Interviewer: An aspartate stands out on this helical site, next to a stretch of greasy side chains. The target is a SAM domain-containing protein from Rhizopus, possibly just one domain of it, and the binder is a nanobody, numbered sequentially along its chain.

The target: MEEEFCCNCDSYSKHYEFEGKKQIEVFLDIHDLSQYYDTFINEGFDRILSLLDITESDLISLNVKRGHRRLLQRAIATVRGVPVSTPIIILPY

The starting nanobody: DVQLVESGGGLVQPGGSLRLSCAASGDTSIIAEMGWYRQAPGKQRELVATIKYSGKTNYADSVKGRFTISRDNAKNTVYLQMNSLRPEDTAVYYCNAENVDLGFTLRDYWGQGTLVTVSS

This is the structural model for those sequences.
């Protein structure tokens, strides 16, 4: 049964509509950063694409602690395929 | 793909205990959330308990204080300890797992189910 798109419109719609926020919640939970979930959602970082492009300046303005910013930035670099042995580049803006 | 195999179901008297296990195998990069759902005859499937990668849990009100969910991230295995069982707990119990791939796509997987019968 091809359930990815049309198993049940109510069920599929629920899954698809909430996938963005759910991905953010899961991403933060895996990295033990769930404390920032509401902050990110309230500021519109509720899609994985937005989260992947979050800047150091954004994170500072959202009062994300310095060590947590580095953890998040490493996690994003991993999604982009950067090996853990490669230092991440932190842009000031 | 991920395969889920449940075990531990059976027949038990009211007040008894059972422990369900569910092991995930296959392409299990990160299993974000695992859980147990149940479906009694003629009823819709309902949530029993979930546990996040971090260990945070959530329980249906009907099982709070009687059931305990736990997971072993190294084994990709989730457990449901069911104590003080009642006839209304009779159902097929299904394991659920959410897998996260490298592109952050979430996929749900379901086990075949294990029958729990609570009968005097």
């Amino acid at each position: 049964m091809e359930e990815e798109f049309c198993c049940n419109c109510d069920s599929y719609s629920k899954h698809y509509e909430f996938e963005g926020k759910k991905q953010i919640e899961v991403f933060l939970d895996i990295h033990d950063l769930s404390q920032y979930y509401d902050t990110f959602i309230n500021e519109g970082f509720d899609r994985i694409l937005s989260l992947l492009d979050i800047t150091e300046s954004d994170l500072i303005s959202l009062n994300v602690k310095r060590g947590h910013r580095r953890l998040l930035q490493r996690a994003i670099a991993t999604v982009r395929g950067v090996p853990v042995s490669t230092p991440i580049i932190i842009l000031p803006y | 793909d991920v395969q889920l195999v449940e075990s531990g179901g059976g027949l038990v008297q009211p007040g008894g205990s059972l422990r369900l296990s569910c092991a995930a195998s296959g392409d299990t990069s990160i299993i974000a959330e695992m859980g147990w759902y149940r479906q009694a005859p003629g009823k819709q499937r309902e949530l029993v308990a979930t546990i996040k990668y971090s260990g945070k849990t959530n329980y249906a009100d009907s099982v709070k204080g009687r059931f305990t969910i736990s997971r072993d991230n190294a084994k990709n295995t989730v457990y449901l300890q069911m104590n003080s069982l009642r006839p209304e707990d009779t159902a097929v119990y299904y394991c659920n797992a959410e897998n996260v791939d490298l592109g952050f796509t979430l996929r749900d997987y379901w086990g075949q189910g294990t029958l729990v019968t609570v009968s005097s």

What meets that aspartate?

Designer: Every structure and outcome here is computed, with nothing measured in an assay. The aspartate is target D29, and the binder's CDR2 gathers around it with K52, Y53 and S54. In CDR3, F104 lies against target F27, I48 and V79. Binder E33 and E98 both pair with target K22. Each variant is compared with the incumbent, the best design so far.

Interviewer: S54 hydrogen-bonds to target D29, and F104 adds a backbone bond to target Q23 to its packing. How would predicted binding shift with S54Y/F104M?

Designer: It would likely weaken. The variant has no reliable pose, so its contacts are unknown. A polar contact and a hydrophobic one change together, and either could be responsible.

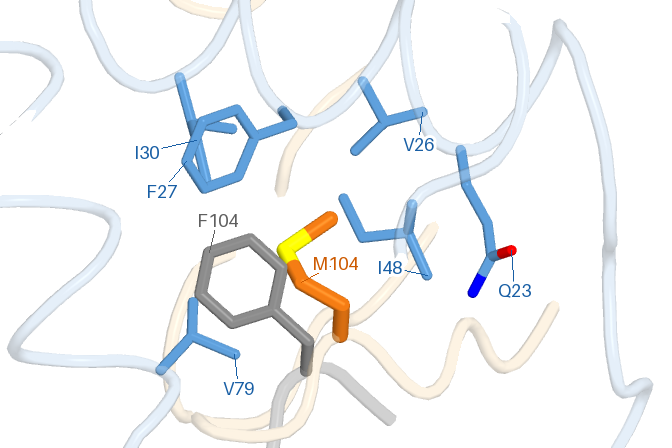
F104M among target Q23, V26, F27, I30, I48 and V79, with the old side chain gray, the new one orange and target residues blue. These views use one predicted model apiece and draw its polar contacts as dashes; a bond that most other predictions lack is treated as absent in the text.

Interviewer: G103, in CDR3, has no steady contact. I claim G103L is predicted to be a better binder. Agree?

Designer: Agreed, it is predicted to bind better, and becomes the incumbent. The leucine only grazes target Q23 and I48, but the pose shifts and binder K56 gains a hydrogen bond to target S34. Replacing a flexible glycine may steady the loop.

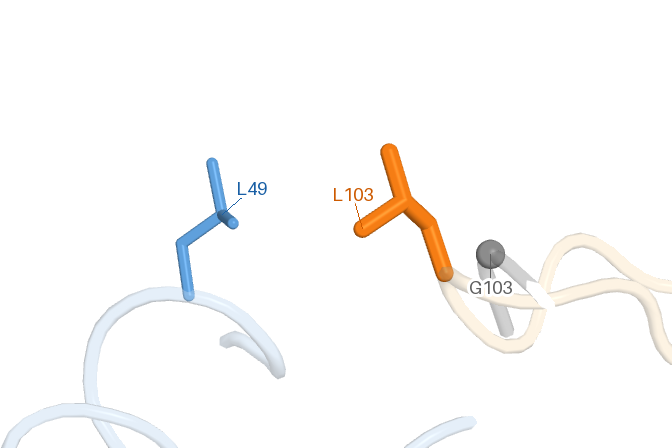
G103L, shown with target L49.

Interviewer: Y53 has a backbone bond to target D29 and rests on target I30, while L106 in CDR3 lies against target K22 and V26. True or false: Y53I/L106E would favor predicted binding.

Designer: False; predicted binding is far worse, and no dependable pose emerges. Losing the aromatic ring could hurt, as could putting a charge beside a valine.

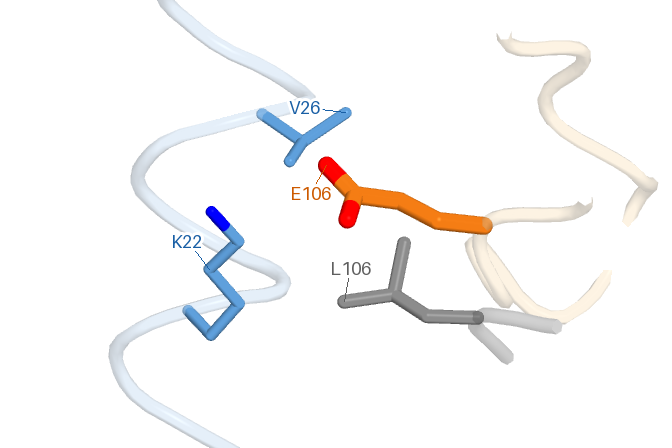
L106E beside target K22 and V26.

Interviewer: L102 in CDR3 brushes target V79. F104 now covers target V26, F27, I30 and I48, and still bonds to Q23. If I introduce L102Y/F104K, does modelled binding go down?

Designer: Yes, it is predicted to drop. In a shifted pose, the tyrosine settles against target F27, I30 and V79, while the lysine keeps only the backbone bond. The tyrosine apparently cannot make up for a charged side chain replacing the phenylalanine.

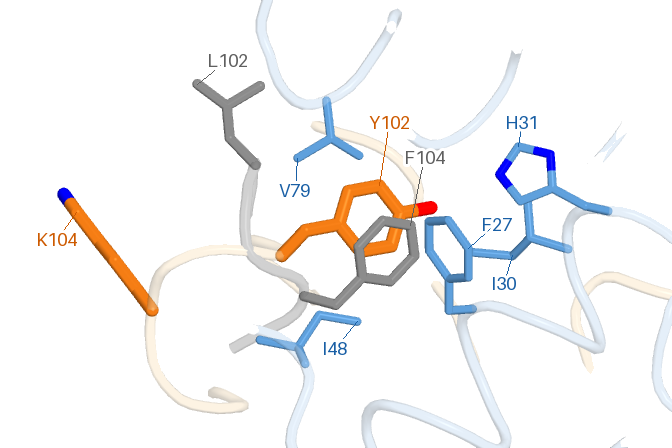
F104K and L102Y with target F27, I30, H31, I48 and V79, the old binder laid onto the new pose.

Interviewer: S29 in CDR1 makes no lasting contact, and V100 in CDR3 skims target V26 and I30. Is S29N/V100A predicted to bind less well than the incumbent?

Designer: No, better binding is predicted, and both changes carry forward. Neither new residue touches the target steadily, so the contacts don't explain the gain.

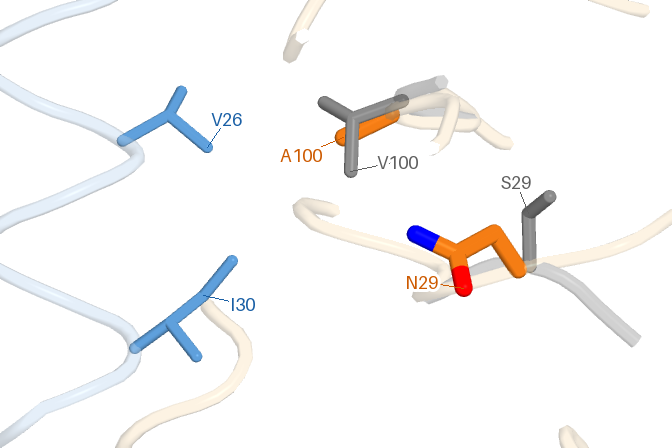
V100A and S29N, with target V26 and I30.

Interviewer: In CDR3, N99 has no steady partner and T105 just reaches target Q23. How would N99E/T105V shift computed binding?

Designer: It probably wouldn't, and the incumbent stays. The glutamate finds no partner, and the valine touches target Q23 as lightly as the threonine did.

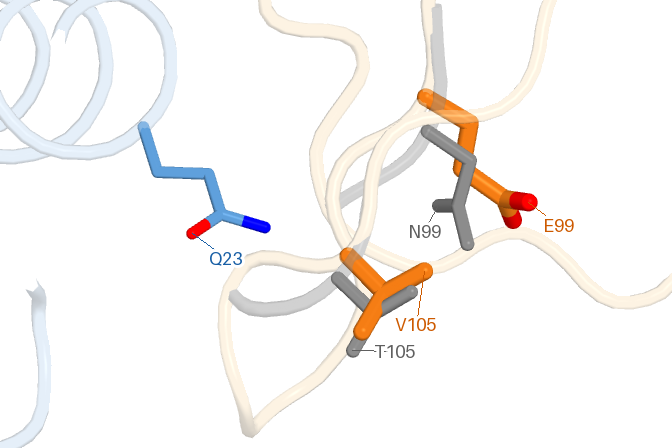
T105V and N99E, with target Q23.

Interviewer: L102 still grazes target V79, and L106 lies across target K22, Q23 and V26. Suppose I say L102M/L106W is expected to bind better.

Designer: I disagree; it is predicted to bind far worse. The methionine makes the same faint contact, but the tryptophan keeps only target K22, and binder F104 loses target V26. The large ring may disturb the seating of the loop.

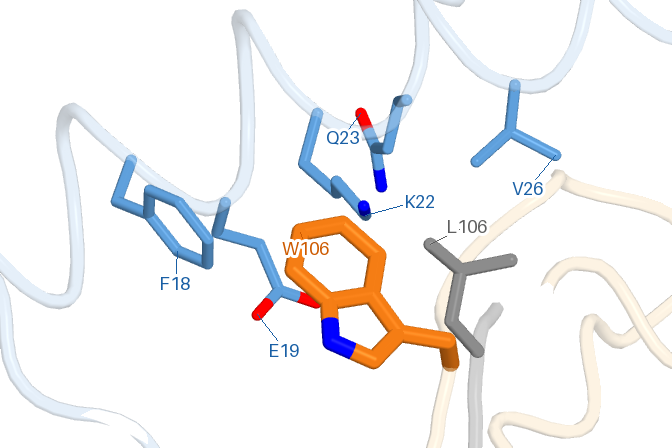
L106W among target F18, E19, K22, Q23 and V26.

Interviewer: Take T105V alone, at that light contact with target Q23. True or false: it favors modelled binding.

Designer: False; predicted binding is about the same, so it isn't kept. The contact stays faint. Valine and threonine are similar in shape, and the hydroxyl seems dispensable here.

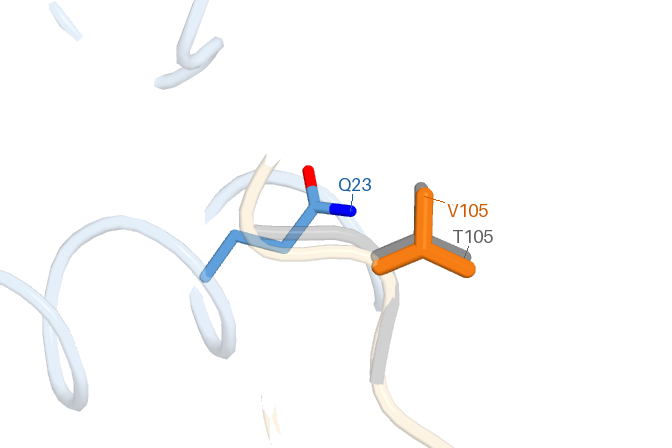
T105V next to target Q23.

Interviewer: Y53 and S54 both bond to target D29, with the tyrosine also on target I30. Does computed binding fall with Y53R/S54Y?

Designer: Yes, the prediction falls steeply, with no trustworthy pose. Arginine might seem a natural partner for aspartate, but I suspect this spot depends on a close fit that the new pair cannot keep.

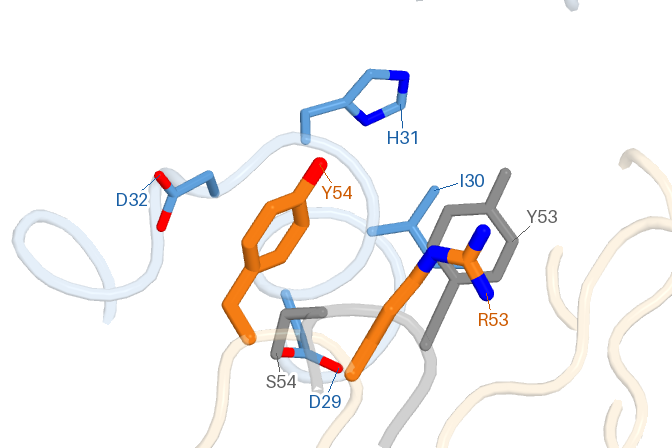
S54Y and Y53R near target D29, I30, H31 and D32.

Interviewer: Binder I30, in CDR1, touches the target's own I30. S54 holds target D29, L102 brushes target V79, and F104 spans the hydrophobic patch. Is I30P/S54Y/L102F/F104L expected to bind less well?

Designer: Yes, its predicted binding is much weaker. The pose is too uncertain to read, and with all three loops altered, no single change can take the blame.

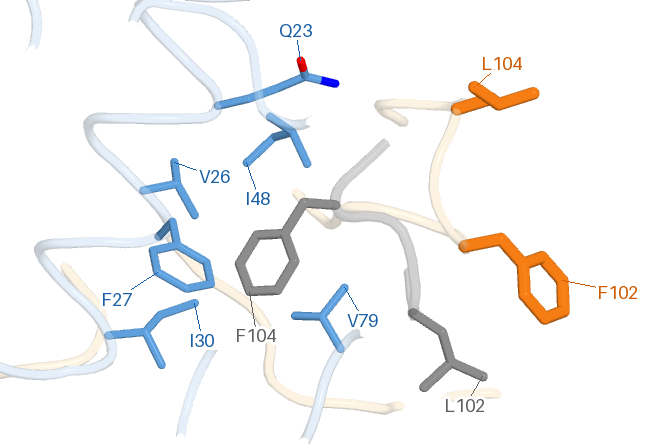
F104L and L102F with target Q23, V26, F27, I30, I48 and V79, the variant laid onto the earlier design's pose.

Interviewer: Y53W/S54T keeps an aromatic ring and a hydroxyl in the pair that bonds to target D29. How would predicted binding shift?

Designer: It would likely weaken a great deal, again without a credible pose. Both replacements are larger, so size and shape may matter as much as chemical class.

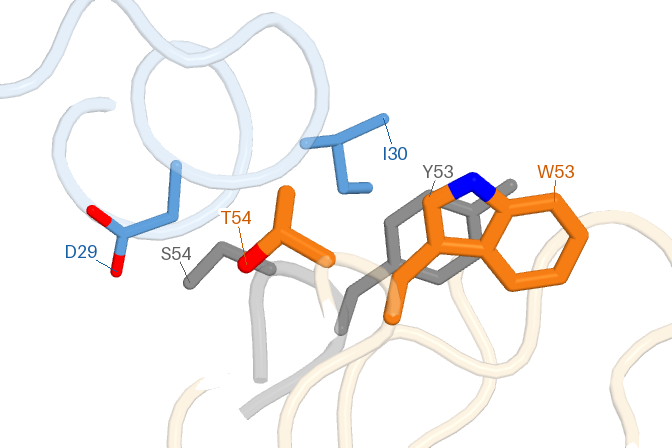
Y53W and S54T beside target D29 and I30.

Interviewer: A32 in CDR1 rests on target V26. T105 grazes target Q23, L106 covers target K22, Q23 and V26, and R107 has no steady contact. My claim is that A32S/T105V/L106S/R107Y is expected to bind better.

Designer: I agree; predicted binding improves, and this is the new incumbent. S32 keeps target V26, S106 barely reaches target K22 and V26, and Y107 finds no partner. Around target Q23, V105 and F104 now pack, and the backbone bond passes from F104 to L103. A smaller residue at 106 may let the loop resettle, though no change is isolated, and T105V alone was neutral earlier.

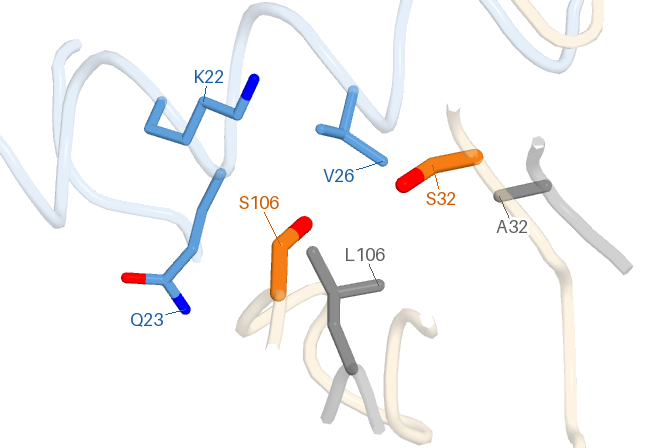
L106S and A32S, with target K22, Q23 and V26.

Interviewer: So L103 has the backbone bond to target Q23, and S106 lightly touches target K22 and V26. True or false: L103G/S106G favors computed binding.

Designer: False; it is predicted to disfavor binding strongly. The pose is different, with G103 losing the bond and G106 brushing target Y16 and F18. Glycine can make backbone bonds, so the likelier trouble is a slack loop, consistent with the earlier gain from G103L.

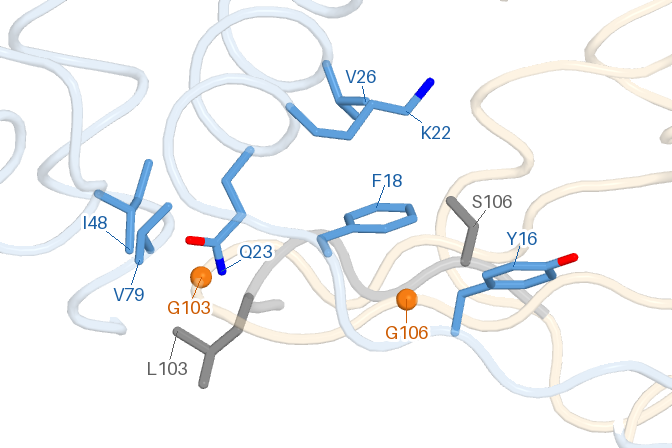
L103G and S106G, with target Y16, F18, K22, Q23, V26, I48 and V79.

Interviewer: In CDR1, T28 has no steady contact and E33 forms a salt bridge with target K22. If I introduce T28I/E33A, does modelled binding go down?

Designer: No, the prediction goes up, and both changes stay. Neither new residue makes steady contact, so the interface offers no clear reason. The lost bridge may have been redundant, since binder E98 also pairs with that lysine.

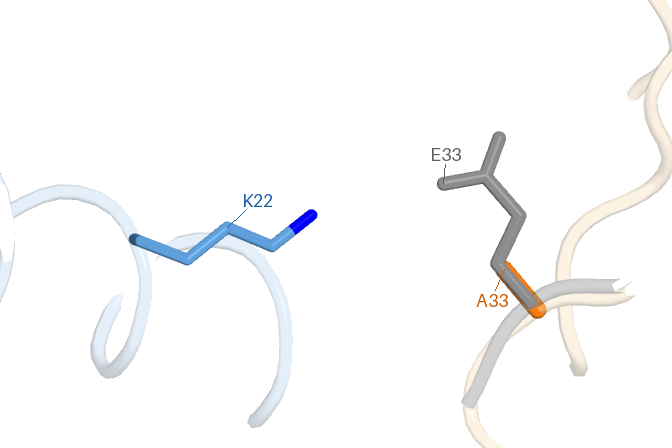
E33A and target K22.

Interviewer: K52 bridges to target E25 and leans on target D29, while E98 holds target K22. Is K52G/E98D expected to bind less well than the incumbent?

Designer: Yes, its predicted binding is weaker. The pose shifts, and D98 keeps its salt bridge, but G52 loses target E25 and scarcely meets D29. That points toward the missing lysine, although the shorter acid may contribute.

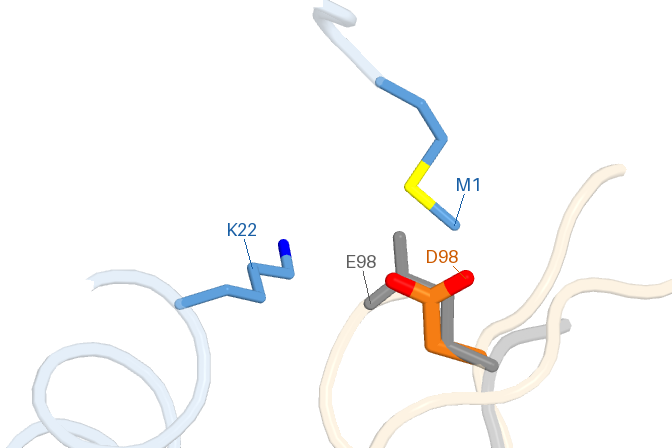
E98D with target M1 and K22.

Interviewer: S32 sits on target V26, and S54 both bonds to and nestles against target D29. What would S32M/S54R do to predicted binding?

Designer: It would likely weaken it greatly. The methionine reaches target V26, D29 and I30, and the arginine lies against D29 and bridges to target D32. But the serine's hydrogen bonds go, K52 loses target E25 and D29, and Y53 loses its backbone bond. The longer side chains seem to gain contacts by prying CDR2 out of place.

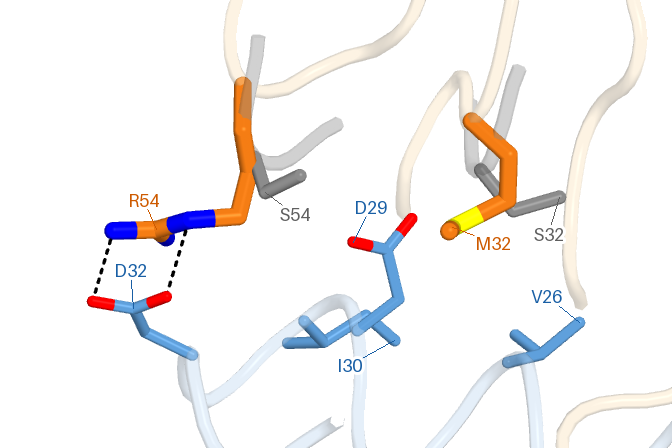
S54R and S32M among target V26, D29, I30 and D32.

Interviewer: Binder I30 touches target I30, and S54 is still on target D29. I claim I30F/S54N is an improvement.

Designer: I disagree; predicted binding is far worse. The phenylalanine adds target V26, but the asparagine only skims target D29 and S34. K52 slips off target D29, and Y53 loses both its contacts. Being polar may not be enough at 54, though the bulkier F30 could also displace CDR2.

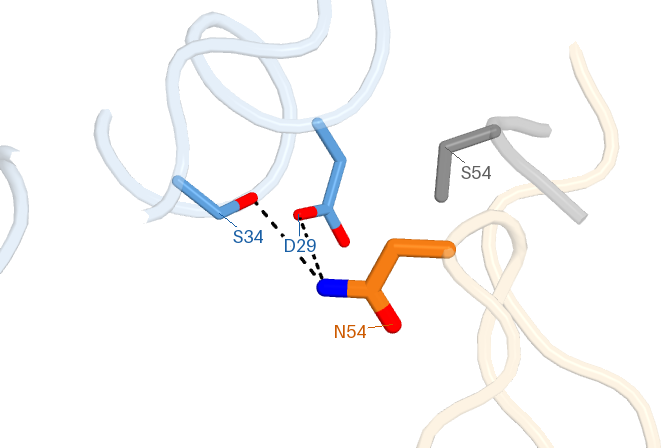
S54N with target D29 and S34.

Interviewer: K52 pairs with target E25 and touches D29. F104 now lies against target Q23, V26, F27, I30, I48 and V79. True or false: K52N/F104E favors modelled binding.

Designer: False; it is predicted to be much worse. In a different pose, N52 hydrogen-bonds to target D29 and rests on it, but the salt bridge is gone and E104 has no steady contact. Burying a carboxylate in that greasy patch would presumably be costly.

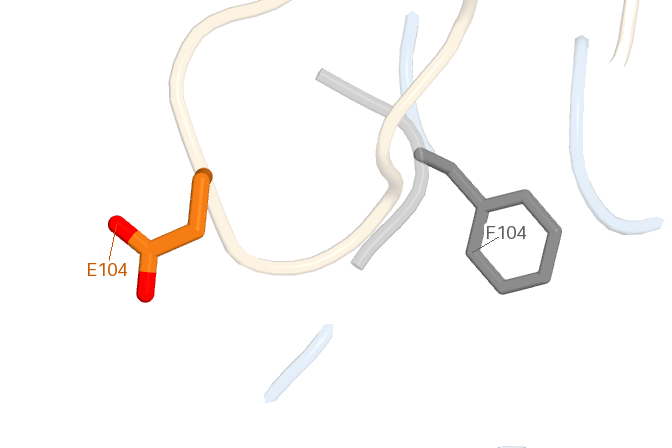
F104E, with the old binder laid onto the new pose.

Interviewer: Y53 holds target D29 and I30, A100 grazes target V26, L103 bonds to target Q23, and F104 fills the patch. Does computed binding drop with Y53W/A100L/L103Q/F104I?

Designer: Yes, it is predicted to drop sharply, and the pose shifts. W53 keeps target I30 but loses the D29 bond. L100 presses on target V26, and Q103 only brushes target Q23 and V79. I104 takes over the backbone bond to Q23 and keeps target F27, I48 and V79, but not V26 or I30. Binder S32, S54 and V105 all lose packing. Isoleucine may cover too little of the patch, but the changes cannot be separated.

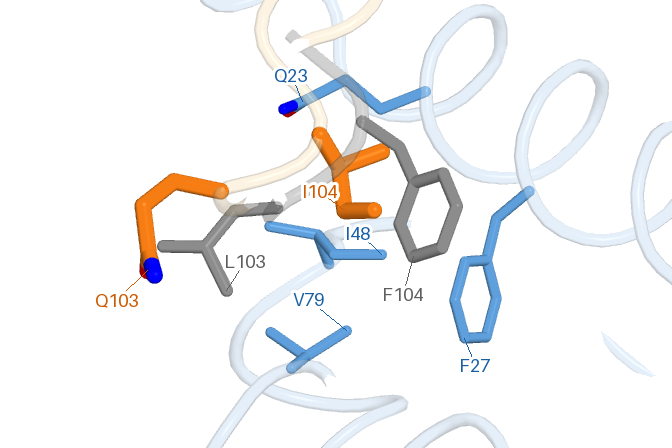
F104I and L103Q with target Q23, F27, I48 and V79, the old binder laid onto the new pose.

Interviewer: Which design comes out best overall?

Designer: The one carrying T28I/S29N/A32S/E33A/V100A/G103L/T105V/L106S/R107Y. It is predicted to bind far better than the start, with a confidently modelled interface.

Its sequence: DVQLVESGGGLVQPGGSLRLSCAASGDINIISAMGWYRQAPGKQRELVATIKYSGKTNYADSVKGRFTISRDNAKNTVYLQMNSLRPEDTAVYYCNAENADLLFVSYDYWGQGTLVTVSS

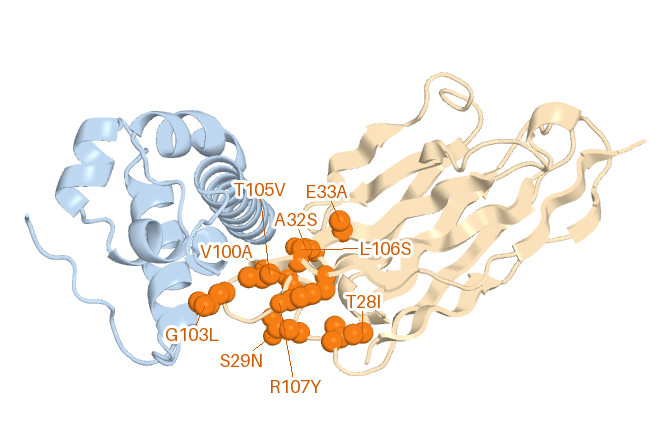
The whole final complex, with the target pale blue, the binder pale orange and side chains that differ from the start as orange spheres.

Interviewer: What does this target want from a binder?

Designer: The predictions favor two anchors. One is a phenylalanine at binder 104, spread over target V26, F27, I30, I48 and V79. The other is CDR2 around target D29, with a small serine at 54 for hydrogen bonds, a tyrosine at 53 that also covers target I30, and a lysine at 52 reaching target E25. Every variant altering these positions fares worse, though each carries other changes too.

Around the anchors, the favored design has leucine at 103 and valine at 105 against target Q23, isoleucine at 30 on target I30, and a small residue at 32 on target V26. Glutamate at 98 appears to be partner enough for target K22.

The predictions argue against charge at 104, anything larger than serine at 54, and glycine at 103, and more tentatively against tryptophan at 106. They give little reward to new contacts that come at the expense of either anchor.